User: The target is a bacterial ABC-three component systems C-terminal domain-containing protein.

Target sequence: MSNFDNTIGQNGKNNTQTNNITNNYNPTNNGSFSSLLGSDIVFDHNALKEIIILVHKKIGENNHSLEIDRSSIDIDKKNTINNHSKSYFTNVVEKDFYPCFSQLENFIRLKENKELQEKLESIIKDLNRRILAFQEDNIETKFEKILLDISQNIISKNYTLMKSKERQILLLLYYFYTNCLIGKKK

Starting minibinder: MSPLQRQLAEIEQNYAEFLASPPDSEGLTPAFPDTPERREIWKAIFERAIASLREQVEEEERRRQ

The two are predicted to dock like this:
């Protein structure tokens, strides 16, 4: 029997969302994505594993030689520096993603997930290099659009597997951003 | 208890556990050492998430009126 569950708060369980049917709308638009689906506001560790494995497979191996810059700044300053909409951050990121960050962190911290942690390090290095390079050439682009474009790029690499997972991809990207692992800091 | 109320209770418990935990020198991944700067980031993350969930619970309760 599948472990289907639409309710919030099933941390660390095999909470598989087996019937997360894409709605009749394309989900990559500018609105509150959670309101269209109703069921994607929970952390889904199986989807997260699939995303990490796919993205790691698609990046090159040569990008992980550099050490990750671990410095941090206040998120309000970071949003200003990266041209991230304050309204979008308050109404989408803080509402839809912030409540899931501790579940994501607790999952990643499990010792059995060491291989995922290593993949995450490589992914962070590659994504940040690409994001910073893009920002050099596109100073006016809103950061939320950059992350949406990255999520669509990831989905395009395996549409069948990833089409229902855009929200979990964005959760992961904003987890990196709020932990100061991607985006500008100065 | 509504799903939002359960999520709020869960994150409040996680925040309490975070505040009570000694620094973890092994960190989450090699990218996330448990430094004072990182703990300040996480305090802000918990506080913003809790504030957002509380507002959502209050809105949910108003709609039930």
């Amino acid at each position: 029997m599948s472990n289907f569950d639409n309710t919030i708060g099933q941390n660390g369980k095999n909470n598989t969302q087996t019937n997360n049917i894409t709605n009749n709308y394309n989900p990559t638009n500018n609105g509150s994505f959670s309101s269209l689906l109703g069921s994607d506001i929970v952390f889904d560790h199986n989807a997260l594993k699939e995303i990490i494995i796919l993205v790691h497979k698609k990046i090159g191996e040569n990008n992980h030689s550099l050490e990750i810059d671990r410095s941090s700044i206040d998120i309000d300053k970071k949003n200003t520096i990266n041209n991230h909409s304050k309204s979008y951050f308050t109404n989408v990121v803080e509402k839809d993603f912030y409540p899931c960050f501790s579940q994501l962190e607790n999952f990643i911290r499990l010792k059995e997930n060491k291989e995922l942690q290593e993949k995450l390090e490589s992914i962070i290095k590659d994504l940040n290099r690409r994001i910073l390079a893009f920002q050099e050439d596109n100073i006016e682009t809103k950061f939320e659009k950059i992350l949406l474009d990255i999520s669509q790029n990831i989905i395009s690499k395996n549409y069948t597997l990833m089409k229902s997972k855009e929200r979990q991809i964005l959760l992961l990207l904003y987890y990196f951003y709020t932990n100061c692992l991607i985006g500008k800091k100065k | 208890m509504s799903p939002l109320q359960r999520q709020l209770a869960e994150i409040e418990q996680n925040y309490a556990e975070f505040l009570a935990s000694p620094p973890d020198s092994e960190g989450l991944t090699p990218a996330f050492p448990d430094t004072p700067e990182r703990r300040e980031i996480w305090k802000a993350i918990f506080e913003r998430a809790i504030a957002s969930l509380r507002e959502q619970v209050e809105e949910e309760e108003r709609r039930r009126q």

All structures and binding outcomes here are computed, not measured.

The first trial is Leu28Gly, in the binder's loop, where leucine rests against target Arg109. What happens?

Advisor: Predicted binding is essentially unchanged, so the starting design remains the parent. Glycine only grazes Arg109, suggesting that the leucine contact contributes little.

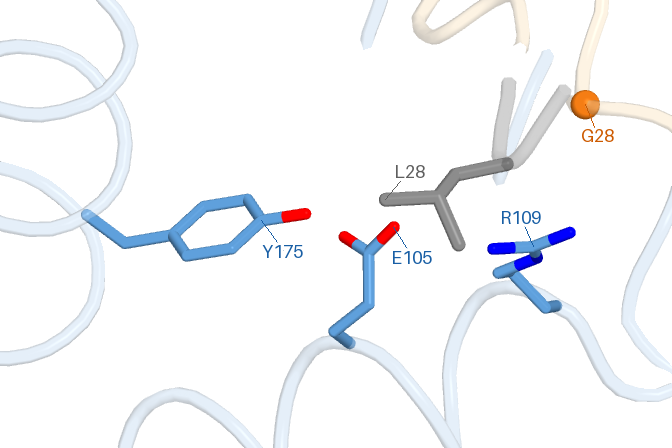
Leu28Gly near target Glu105, Arg109 and Tyr175, with the old side chain gray, the new one orange and target residues blue. Each close-up shows one of several predicted models, with close polar atoms joined by dashes; only those that persist from model to model count as bonds in the text.

User: What about Pro30Gln? This loop proline's backbone hydrogen-bonds to target Arg70.

Advisor: The modelled interaction holds level, and the parent stays. Glutamine makes the same bond, which needs only backbone atoms.

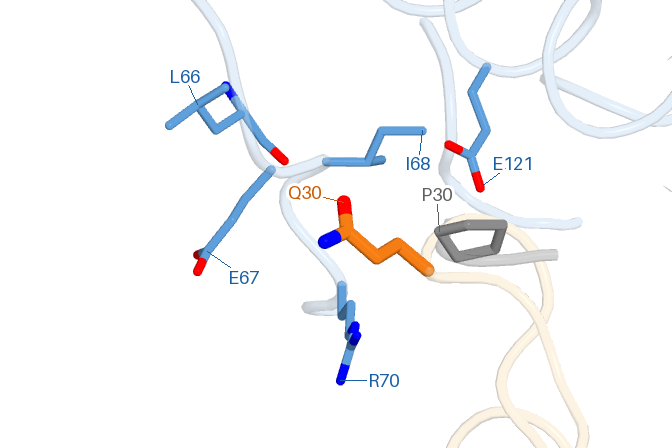
Pro30Gln near target Ile68, Arg70 and Glu121.

User: Next is Arg38Trp/Leu53Phe, in the binder's second helix. Arg38 forms a salt bridge with target Glu105, and Leu53 touches target Pro99.

Advisor: The pair is predicted to weaken binding and is dropped. No reliable bound arrangement emerges. Lost charge pairing or added bulk could be responsible.

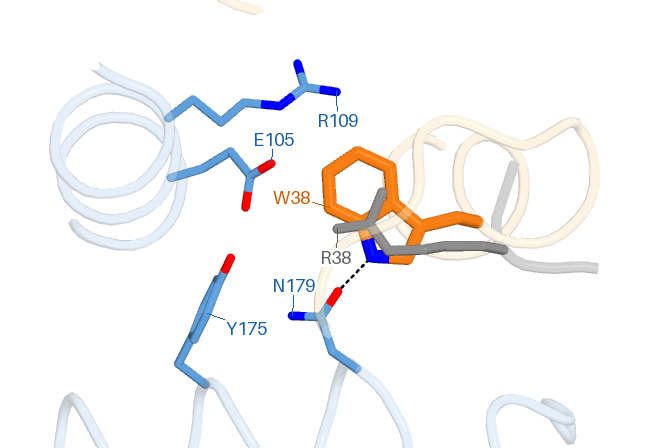
Arg38Trp near target Glu105, Arg109, Tyr175 and Asn179.

User: And Ala49Met, where the same helix lies against target Tyr98?

Advisor: This is expected to be a weaker binder, so alanine stays. The variant's placement is uncertain, but methionine may be too long for a spot where the helix approaches the ring closely.

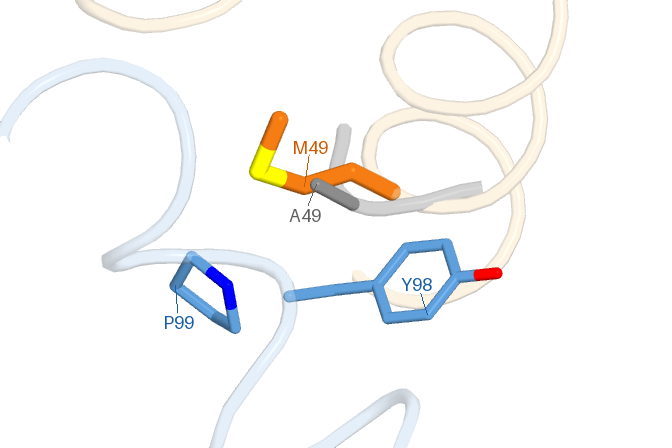
Ala49Met near target Tyr98 and Pro99.

User: Pro30Tyr/Arg48Asn changes the proline bonded to target Arg70 and a second-helix arginine that contacts target Tyr98 and forms salt bridges with Asp76 and Glu94.

Advisor: Predicted binding is about the same, and neither substitution is kept. Tyr30 has no consistent contact, and Asn48 retains only Tyr98. The binder shifts, bringing its Asn14 against target Ser102 and its Leu28 against Gln117, while its Ile41 leaves Ser72. The new contacts may offset the losses.

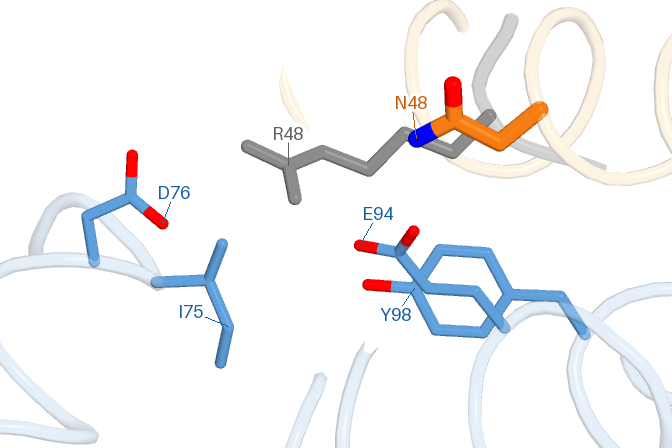
Arg48Asn near target Ile75, Asp76, Glu94 and Tyr98.

User: How does Pro30Gly/Ile45Leu fare? Besides that proline, it replaces a second-helix isoleucine nestled against target Tyr98 and Phe101.

Advisor: The modelled interaction gets weaker, and the parent stands. The complex is too uncertain to read. Glycine may loosen the loop, or leucine's different branching may fit the aromatic patch poorly.

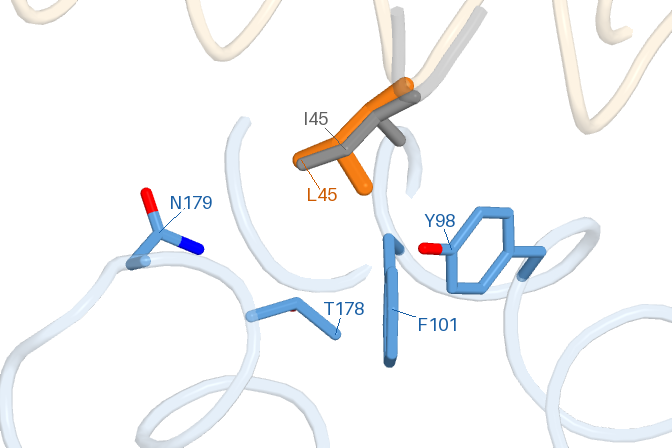
Ile45Leu near target Tyr98, Phe101, Thr178 and Asn179.

User: Then Ala31Gln? This loop alanine only brushes target Ile68, Arg70 and Leu181.

Advisor: Glutamine is predicted to weaken binding and is discarded. There is no dependable docking to inspect, though a polar amide may be ill suited to these partly hydrophobic surroundings.

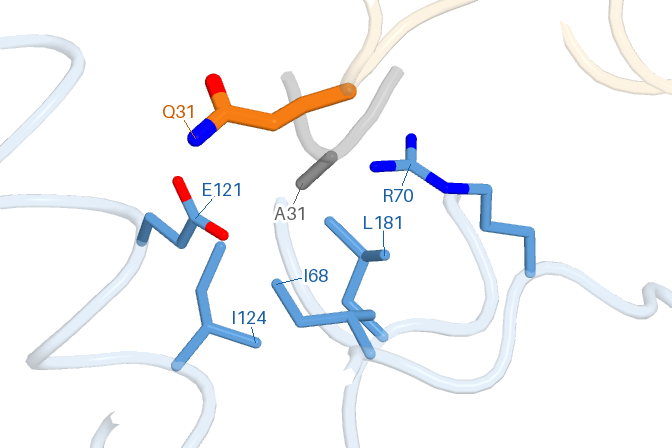
Ala31Gln, overlaid on the parent's pose, near target Ile68, Arg70, Ile124 and Leu181.

User: What does Ala31Leu do at that same lightly touching position?

Advisor: The modelled interaction gets stronger, and this becomes the parent. Leu31 settles against target Leu120 and Glu121, and its backbone hydrogen-bonds to Arg70. Since similarly sized glutamine does worse, the gain probably comes from filling the space with a nonpolar group.

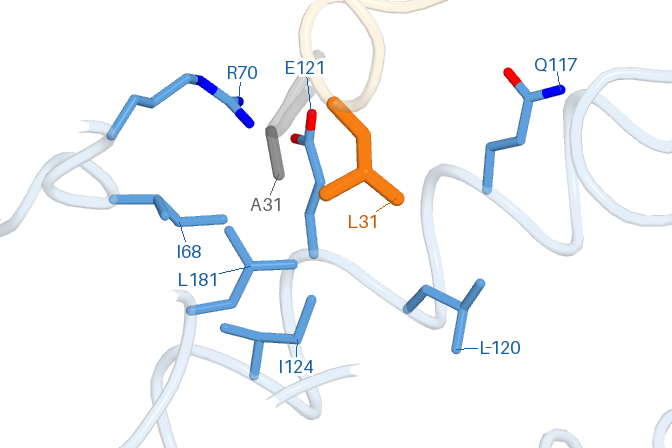
Ala31Leu near target Arg70, Leu120, Glu121 and Ile124.

User: In the binder's first helix, Gln7 makes glancing contact with target Ser39 and Pro99. What about Gln7Glu?

Advisor: It is expected to be a much weaker binder, so glutamine stays. The prediction finds no convincing placement. Such light contacts do not explain the large drop, although the new negative charge might be repelled by nearby target Asp40.

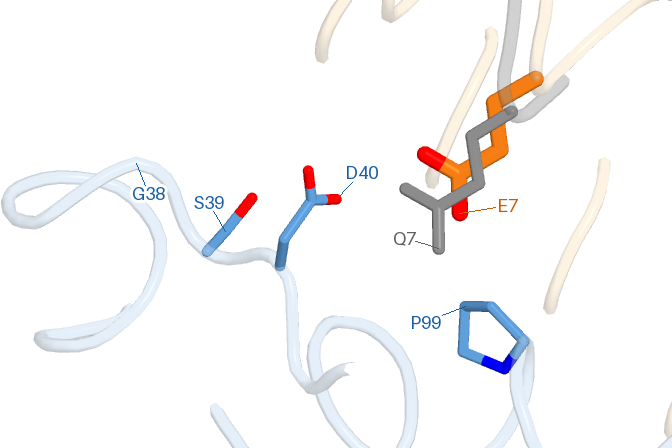
Gln7Glu near target Ser39, Asp40 and Pro99.

User: Next comes Leu31Tyr/Phe46Met. Leu31 contacts target Arg70, Leu120 and Glu121, while Phe46, in the second helix, rests on target Ser102.

Advisor: Together they are predicted to weaken binding, and both are dropped. Tyr31 keeps Arg70 and Glu121 but trades Leu120 for Gln117, and Met46 still touches Ser102. Hydrogen bonds vanish from binder Trp42 to target Asn179 and from binder Ser52 to the Glu94 backbone. Either substitution could be disturbing the helix's seating.

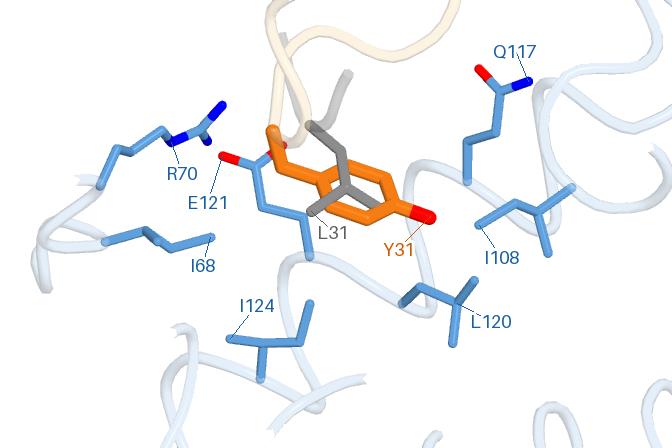
Leu31Tyr near target Arg70, Gln117, Leu120 and Glu121.

User: And Ile41Tyr/Arg48Met, both in the second helix? Ile41 touches target Ser72. Arg48 lies along target Ile75 and Tyr98 and pairs with Asp76 and Glu94.

Advisor: The modelled interaction gets far weaker, so the parent is retained. No trustworthy complex is predicted. Methionine cannot form salt bridges, but the Arg48Asn variant tolerated that loss, so crowding by tyrosine may also matter.

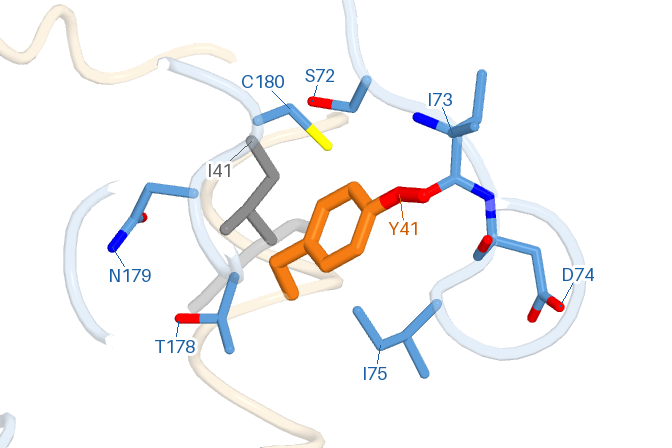
Ile41Tyr near target Ser72, Ile75, Thr178 and Asn179.

User: What about Trp42Arg? This second-helix tryptophan contacts target Phe101, Ser102, Glu105 and Tyr175, and hydrogen-bonds to Asn179.

Advisor: Arginine is predicted to strengthen binding and is carried forward. It forms a salt bridge with target Glu105, though it also sits near positively charged Arg109. Binder Ile45 gains target Thr178, while binder Leu28 leaves Arg109 and binder Ser52 loses its bond to Glu94. Charge pairing and better helix seating may outweigh the lost aromatic contacts.

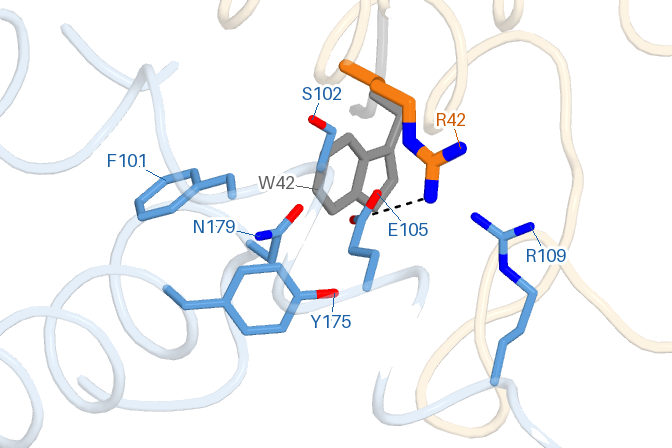
Trp42Arg near target Phe101, Glu105, Arg109 and Asn179.

User: Now Ile11Ala/Glu58Ala. First-helix Ile11 leans on target Pro99, and second-helix Glu58 has no regular partner on the target.

Advisor: This is expected to be a weaker binder and is set aside. Neither alanine makes a lasting contact. Losing the hydrophobic cover over Pro99 is the likelier cause, though Ile11Ala is not tested alone.

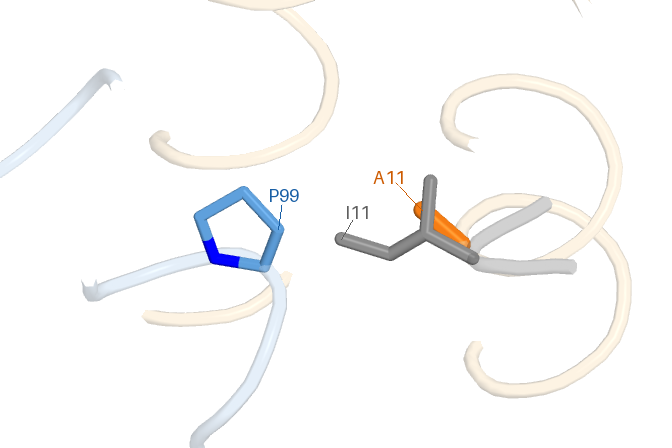
Ile11Ala near target Pro99.

User: How about Asn14Arg/Pro33Ala? First-helix Asn14 touches and hydrogen-bonds to target Ser102. Loop residue Pro33 has no persistent contact in this parent.

Advisor: The modelled interaction gets much stronger, giving a new parent. Arg14 keeps the Ser102 bond, adds one to the target's Pro99 backbone and lies against Gln103. Ala33 just skims Arg109.

The binder also shifts. Its Asp24 backbone bonds to target Arg109, its Leu28 returns to Arg109, and its Thr29 meets Lys114. Meanwhile, its Leu31 loses Ile124 and the bond to Arg70, and its Arg38 loses a bond to the Asn179 backbone. Arginine's reach and a more flexible loop could both contribute.

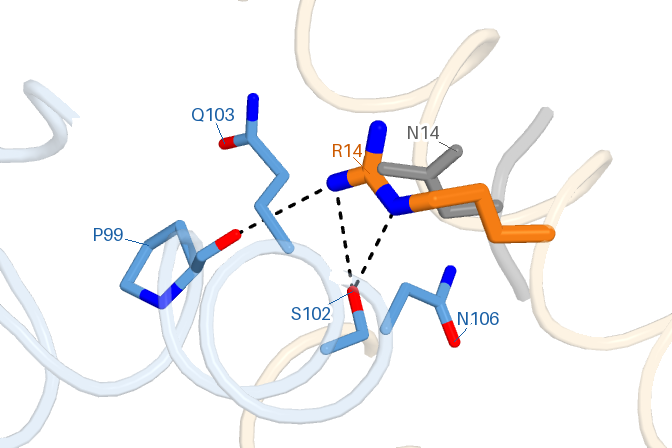
Asn14Arg near target Pro99, Ser102 and Gln103.

User: Then Arg14Asp/Ala49Pro? Arg14 engages target Pro99, Ser102 and Gln103, and Ala49 sits against target Tyr98.

Advisor: These are predicted to weaken binding sharply, and neither is adopted. Asp14 keeps only the Ser102 bond. Pro49 still touches Tyr98, but binder Ile45 loses Tyr98 and Thr178, and binder Arg48 lies less closely against Glu94. Binder Leu31 regains its bond to Arg70. Aspartate's short reach and proline's tendency to distort helices are both plausible causes.

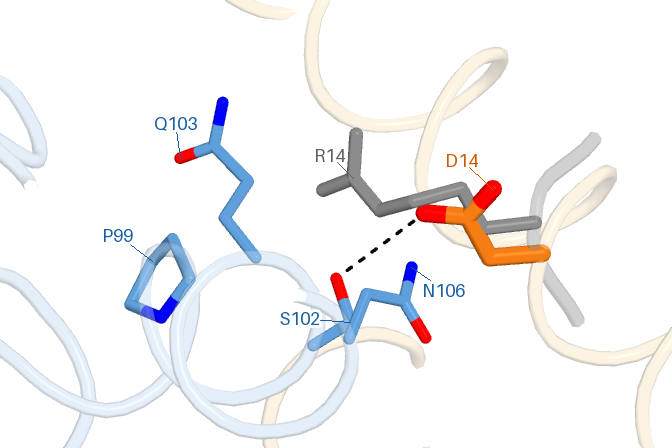
Arg14Asp near target Pro99, Ser102 and Gln103.

User: What happens with Arg48Lys/Ser52Gln? Arg48 contacts target Ile75 and Tyr98 and bridges Asp76 and Glu94. A helical turn away, Ser52 only grazes target Glu94 and Lys95.

Advisor: The modelled interaction gets weaker, so the parent stays. Lys48 keeps Glu94 and Tyr98 but loses Asp76 and Ile75. Gln52 presses against Glu94 and Lys95, and binder Arg14 loses its bond to Pro99. Lysine may span the acidic pair less well, or the larger glutamine may nudge the binder out of position.

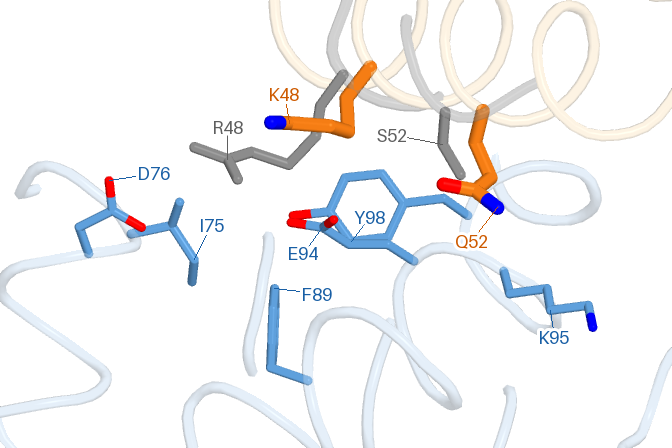
Arg48Lys/Ser52Gln near target Asp76, Glu94, Lys95 and Tyr98.

User: And Arg6Gln, at a first-helix position with no sustained target contact?

Advisor: Predicted binding hardly moves, and the parent is kept. Glutamine finds no steady partner either, consistent with a position outside the interface.

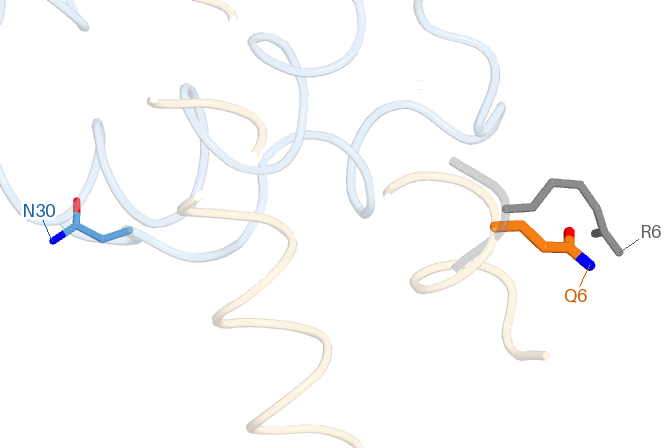
Arg6Gln near target Asn30.

User: Which design is best overall, and what does this target want?

Advisor: The best carries Asn14Arg/Ala31Leu/Pro33Ala/Trp42Arg. It is expected to be a much stronger binder than the start, and its interface is confidently predicted.

Final sequence: MSPLQRQLAEIEQRYAEFLASPPDSEGLTPLFADTPERREIRKAIFERAIASLREQVEEEERRRQ

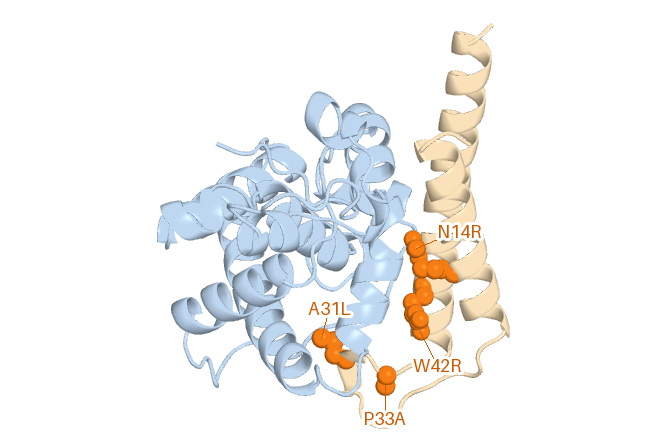
The final complex, with the target pale blue, the binder pale orange and side chains that differ from the start as orange spheres.

The predictions favor hydrophobic contact around target Tyr98, Pro99 and Phe101, supplied by binder Ile11, Ile45, Leu53 and a small Ala49. Beside that patch, they favor a long hydrogen-bond donor at binder position 14, reaching target Ser102 and the Pro99 backbone. Of these positions, only 49 is tested alone.

Binder arginines suit the target's acidic groups: Arg38 and Arg42 pair with Glu105, and Arg48 with Asp76 and Glu94, although one shifted variant manages without Arg48. In the binder's loop, the predictions favor nonpolar leucine at 31, which ends up against target Ile68, Arg70 and Glu121. With Ala33 in place, binder Asp24 and Asp34 pair with target Lys111 and Arg109, respectively.

Binder positions 6, 28 and 30 tolerate some change. The predictions argue against glutamate at 7, glutamine at 31 and methionine at 49. Paired substitutions also suggest caution with proline in the second helix and larger aromatic residues at 31, 38, 41 or 53.